Designing a minibinder against Bacillota shikimate kinase

The target was a Bacillota shikimate kinase, an enzyme of the pathway leading to aromatic amino acids. The site was a mostly helical surface where leucines lay among charged side chains.

Target sequence: MSNDFSNNEMNPYKNNPPELEPEGPPHAVPKDNIVLVGFMGTGKSTVGRRLAKLLEREFIDTDVEIERLTEMTVSEIFRRHGETRFRSEERLLVKRLAEHKGYVIATGGGTVLNPENWQDLARSGVIIGLYAPLDEIYKRIGYRNDRPLLRGDRQEVELLWAKRQPIYDQADWTIDTTHKGIEEVVEEIFSLYEGGFMNDARTED

Starting binder, 80 residues: MPPVTESAVRTAYLRYEIRSDLLRLDQWEALEAARAGDSEEGAAARRRLIEESRPKLQRAKREYLELSRIYEEQQREARQ

All structures and outcomes here were computational predictions, with no experimental testing. At the start, the binder's first helix laid L14 and I18 against a patch including target L69, L93 and L97, flanked by salt bridges to target E65, R85 and R96. Its second helix reached target T70, E71 and H81. Each round edited the binder's parent sequence, meaning the best so far, and was compared with it.

Round 1, T11H/R19W/W28S/K56Y, was predicted to bind far worse. In the parent, T11 hydrogen-bonded to target Y103, R19 and K56 to the backbone of target L69 and T70, and W28 rested on target M10. The variant could not be placed reliably; bulky rings may have been poor substitutes for flexible hydrogen-bond donors.

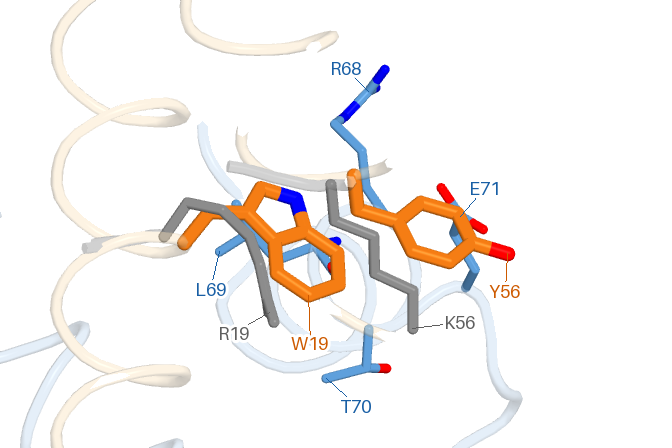
K56Y and R19W on the parent's pose near target R68, L69, T70 and E71, with old side chains gray, new ones orange and target residues blue. The close-ups each come from a single predicted structure, whose polar contacts are dashed; a bond that most other predictions lack is treated as absent in the text.

In round 2, R15Q/E17Y/R59N sent computed binding sharply down. The original residues formed salt bridges with target E65, R96 and E71, respectively. In a shifted pose, Q15 hydrogen-bonded to E65, Y17 merely leaned on R96, and N59 made no lasting contact. Losing these charge pairs together was a plausible cause.

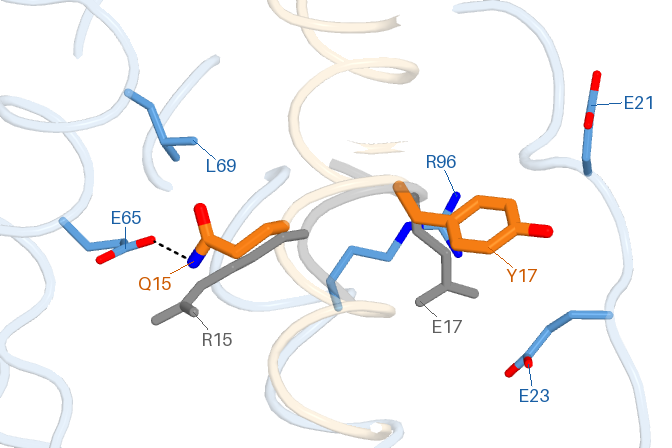
R15Q and E17Y near target E65, L69 and R96, with the parent overlaid on the new pose.

Round 3, S7A/R10Q/R15E, brought a large predicted loss. No dependable pose emerged. Alanine lacked the hydroxyl with which S7 bonded to target E58, and E15 put a negative charge where arginine had paired with target E65, probably creating repulsion.

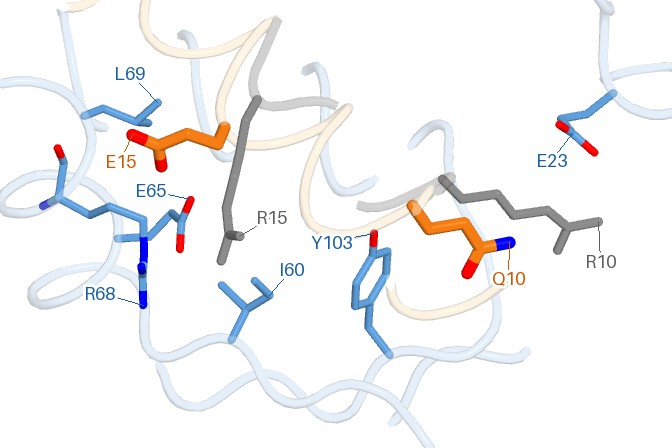
R15E and R10Q on the parent's pose near target E65, R68, L69 and Y103.

With L14F/E17I/R24Y in round 4, predicted affinity decreased greatly. The binder moved to another surface, with F14 against target M40, L150 and V157, I17 against target F78, and Y24 bonded to target N114. Phenylalanine may have been too large for leucine's place beside target R96 and L97, and isoleucine could not reproduce E17's salt bridge.

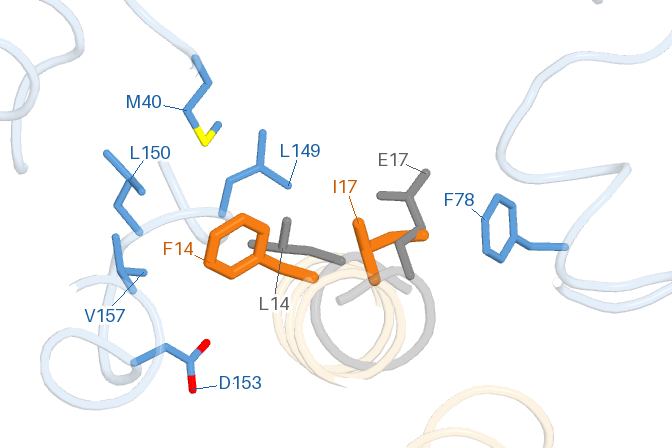
L14F and E17I near target M40, F78, L150 and V157, with the parent overlaid on the new pose.

Round 5, T5S/R10Q/Y13F/R24A, left computed binding about level. All the replaced residues had only grazed the target. Q10 now lay against target H100 and Y103 and bonded to the backbone of target K101, while F13 met H100, but the parent sequence was kept.

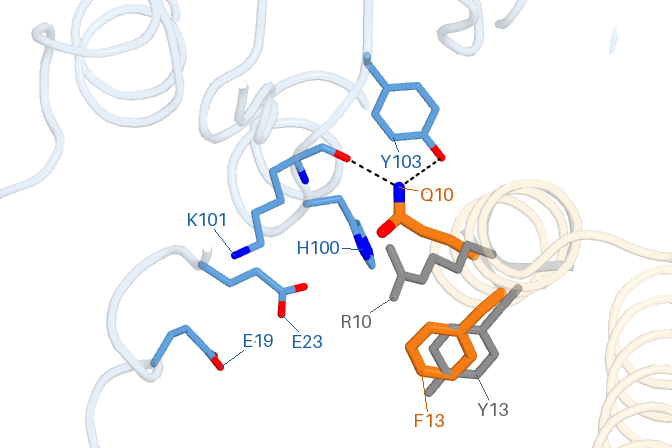
R10Q and Y13F near target H100, K101 and Y103.

The predicted effect of Y13A/R24E/L25I in round 6 was strongly negative. Y13 and R24 had been peripheral, whereas L25 sat against target R85, S88 and L92. Isoleucine branches closer to the backbone and may have fitted poorly, though no reliable pose was available to show this.

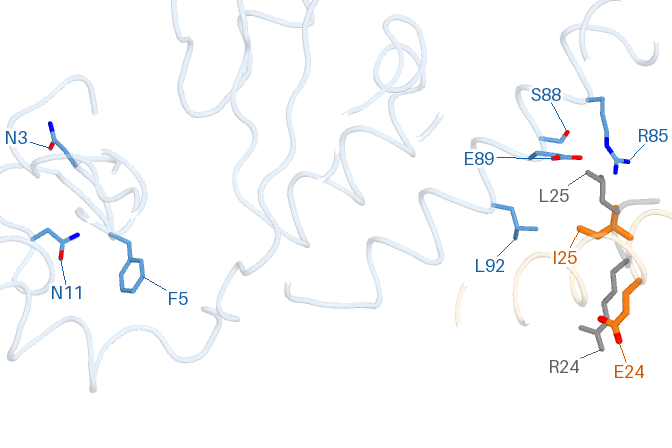
L25I and R24E near target N11, R85, S88 and L92.

Round 7 tried Y13D/Y16M/K56R, and computed binding fell steeply. The binder's placement became uncertain. Y16 had made no stable contact, but aspartate at 13 might have repelled nearby target E19, and arginine might have disturbed K56's fit against target T70 and E71.

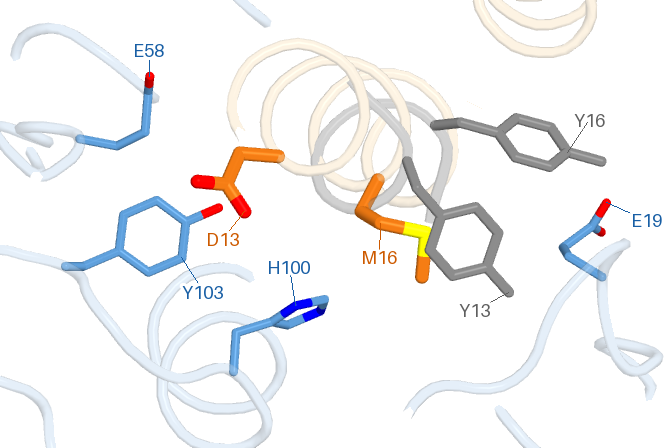
Y16M and Y13D on the parent's pose near target E19, E58, H100 and Y103.

R10K/R59M/L65Q, in round 8, was predicted to bind about as well as the parent, which stayed. K10 reached target P25, Y103 and the K101 backbone, while M59 gave up the salt bridge to target E71 and position 65 remained out of contact. That bridge was either dispensable or offset by the new contacts.

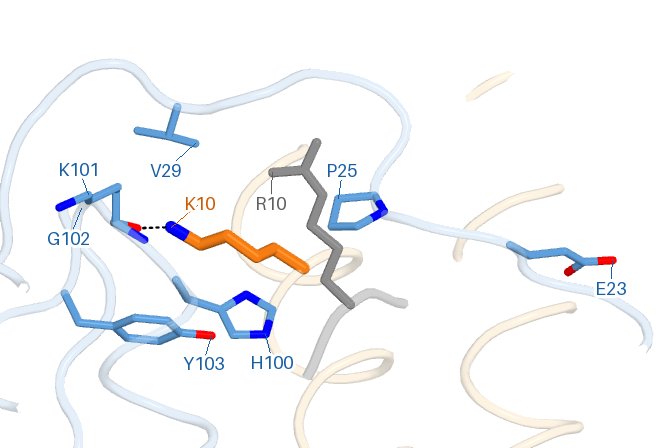
R10K near target P25, K101 and Y103.

Round 9, S7G/R10Q/Y16W, produced a predicted gain. G7 lost serine's hydrogen bond to target E58, but the pose shifted and binder T11 bonded to E58 instead. Q10 made the same contacts as in round 5, and W16 made no persistent ones. Since R10Q had already appeared without a gain, it could not be credited alone. This variant became the parent sequence.

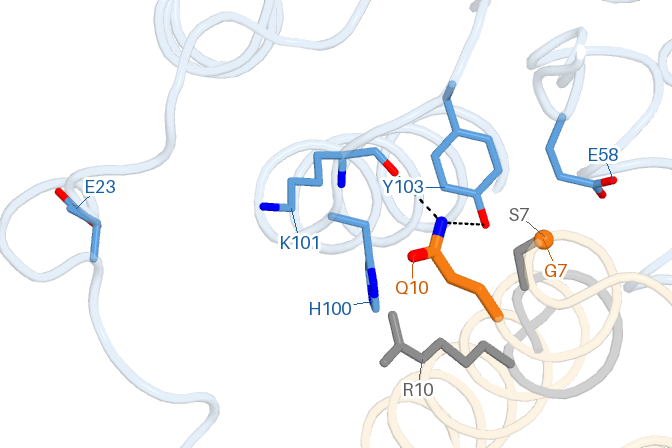
R10Q and S7G near target E58, H100, K101 and Y103.

In round 10, predicted affinity increased with E17Q/I18V/L22Y/Q58A. Where L22 had touched target E89, Y22 spread across target L69, T70, E89 and L92 and hydrogen-bonded to the E89 backbone. Q17 gave up the salt bridge to target R96 but kept its bond to target H100 and no longer held a negative charge near target E99. V18 kept isoleucine's partners, and position 58 stayed off the interface. The ring's wider coverage and reduced repulsion were both plausible contributors. All these edits were carried forward.

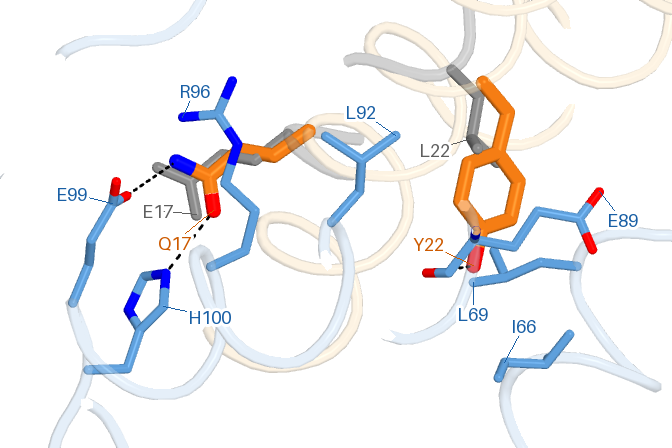
L22Y and E17Q near target L69, E89, L92, R96, E99 and H100.

Round 11, T11E/R15V/D21G/Y22R, was predicted to bind much worse than this new parent. No trustworthy pose remained. The edits placed a glutamate beside target E58, removed the charges pairing with target E65 and R96, and replaced the ring at 22, so several causes were possible.

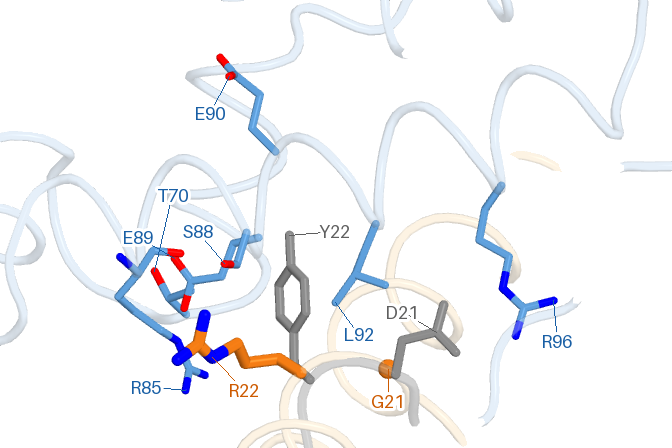
Y22R and D21G on the parent's pose near target T70, E89, L92 and R96.

For Y22R/D26E/E29K in round 12, the predicted loss was large. The binder adopted a different pose in which none of these positions held a stable contact. D26 and E29 had both paired with target R85, which would likely repel K29, and arginine probably could not replace tyrosine's packing.

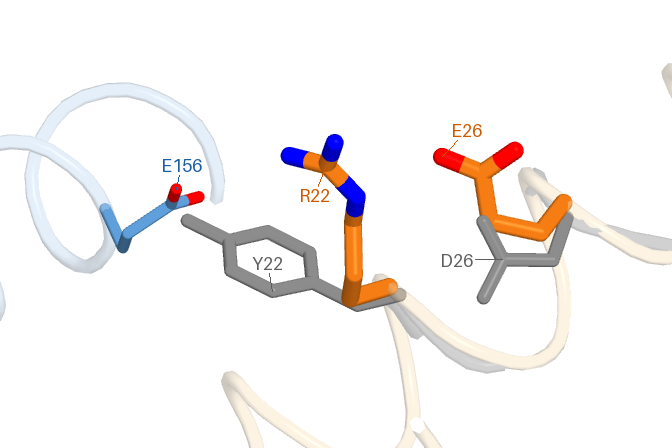
Y22R and D26E with target E156, the parent overlaid on the new pose.

Round 13 introduced R15K/D21E/Y22H, and predicted affinity dropped substantially. K15 and E21 preserved the salt bridges to target E65 and R96. H22 bonded to target E89 but lost tyrosine's reach to target L69, T70 and L92, and binder L25 slipped off target S88 and L92. Matching charges apparently could not make up for reduced packing.

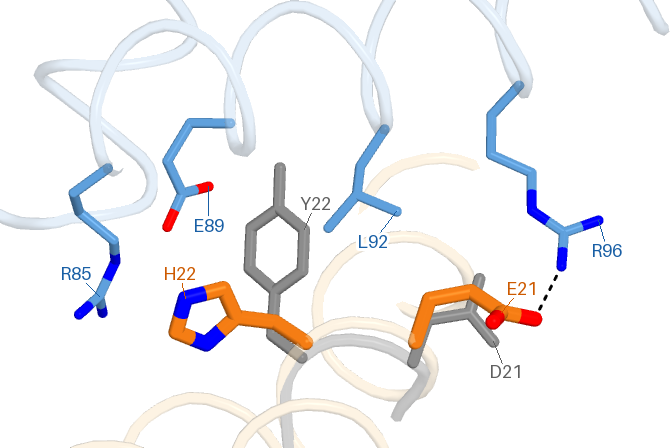
Y22H and D21E near target E89, L92 and R96, with the parent overlaid on the new pose.

In round 14, G7R/Q10I/D21I/D26Y had a strongly negative predicted effect. The complex could not be modelled with confidence. Isoleucine lacked the amide with which Q10 bonded to the target K101 backbone, and removing both aspartates probably weakened the hold on target R96 and R85.

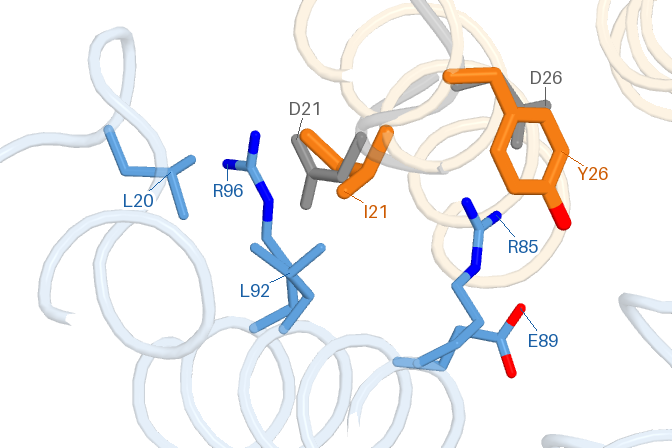
D21I and D26Y on the parent's pose near target R85, L92 and R96.

Computed binding was essentially unchanged by R19L/Y22F/E63Q in round 15, and the parent was retained. F22 covered the same target residues as tyrosine without the hydrogen bond, L19 traded a backbone bond to target L69 for packing against it, and position 63 remained uninvolved. This suggested that the ring at 22 mattered more than its hydroxyl.

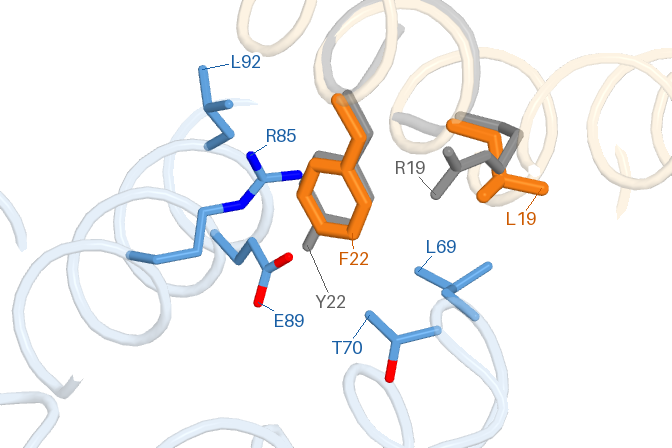
Y22F and R19L near target L69, T70, E89 and L92, with the parent overlaid on the new pose.

Round 16, A8L/Y13I/L49Y/K56R, was predicted to bind worse. I13 only brushed target H100, Y49 lost leucine's contact with target H81, and R56 lay against target T70 and E71 without lysine's backbone bond. Position 8 remained marginal. These losses may have outweighed the contacts binder L14 gained with target H100 and Y103.

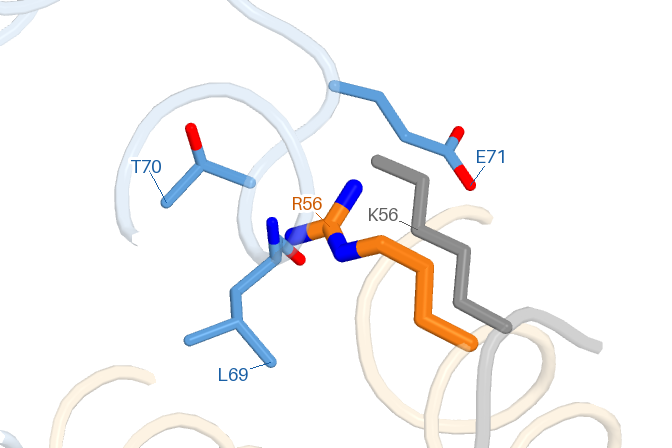
K56R near target L69, T70 and E71, with the parent overlaid on the new pose.

With D21N/W28F/L49P/K56N in round 17, computed binding went far down. No clear pose was found. Asparagine removed the charge facing target R96 at 21 and was probably too short to reach target T70 from 56, while proline at 49 could have distorted the second helix.

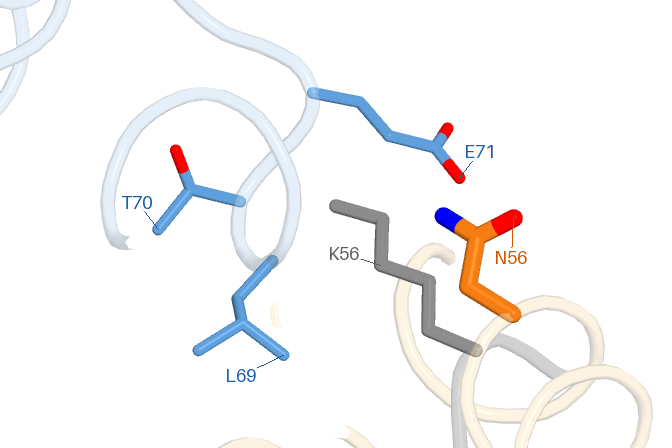
K56N on the parent's pose near target L69, T70 and E71.

The best design overall came from round 10 and carried S7G/R10Q/Y16W/E17Q/I18V/L22Y/Q58A. It was predicted to bind better than the start, with a confidently modelled interface.

Final sequence: MPPVTEGAVQTAYLRWQVRSDYLRLDQWEALEAARAGDSEEGAAARRRLIEESRPKLARAKREYLELSRIYEEQQREARQ

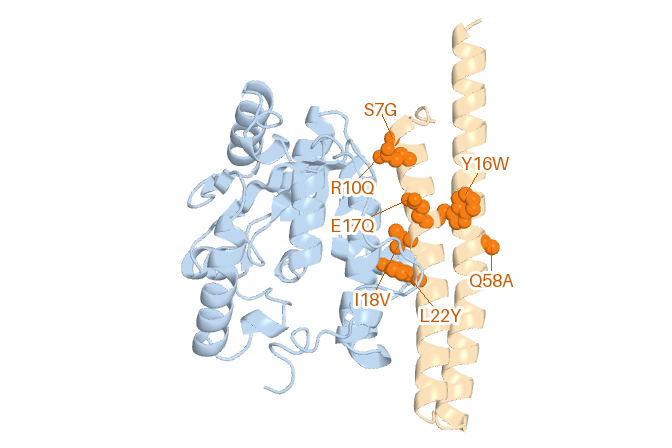
The final complex, with the target pale blue, the binder pale orange and side chains differing from the start as orange spheres.

Because edits always came in groups, preferences at single positions remained inferences. The predictions favored a binder helix with aliphatic side chains at 14, 18 and 25 against target L69, L92, L93 and L97, and tyrosine or phenylalanine at 22 spanning target L69, T70, E89 and L92. Around this core they favored R15 opposite target E65, D21 opposite target R96, and D26 and E29 opposite target R85. Hydrogen bonds from Q10, T11 and Q17 suited the edge formed by target E58, H100, K101 and Y103, while the second helix contributed L49 at target H81 and K56 at target T70.

The changes to avoid, on these predictions, were charge reversals at 15 or 29, arginine or histidine at 22, and replacements of L14, D21, L25 or K56, all of which appeared only in variants with predicted losses. Positions 10 and 59 looked more tolerant, as did a neutral glutamine at 17.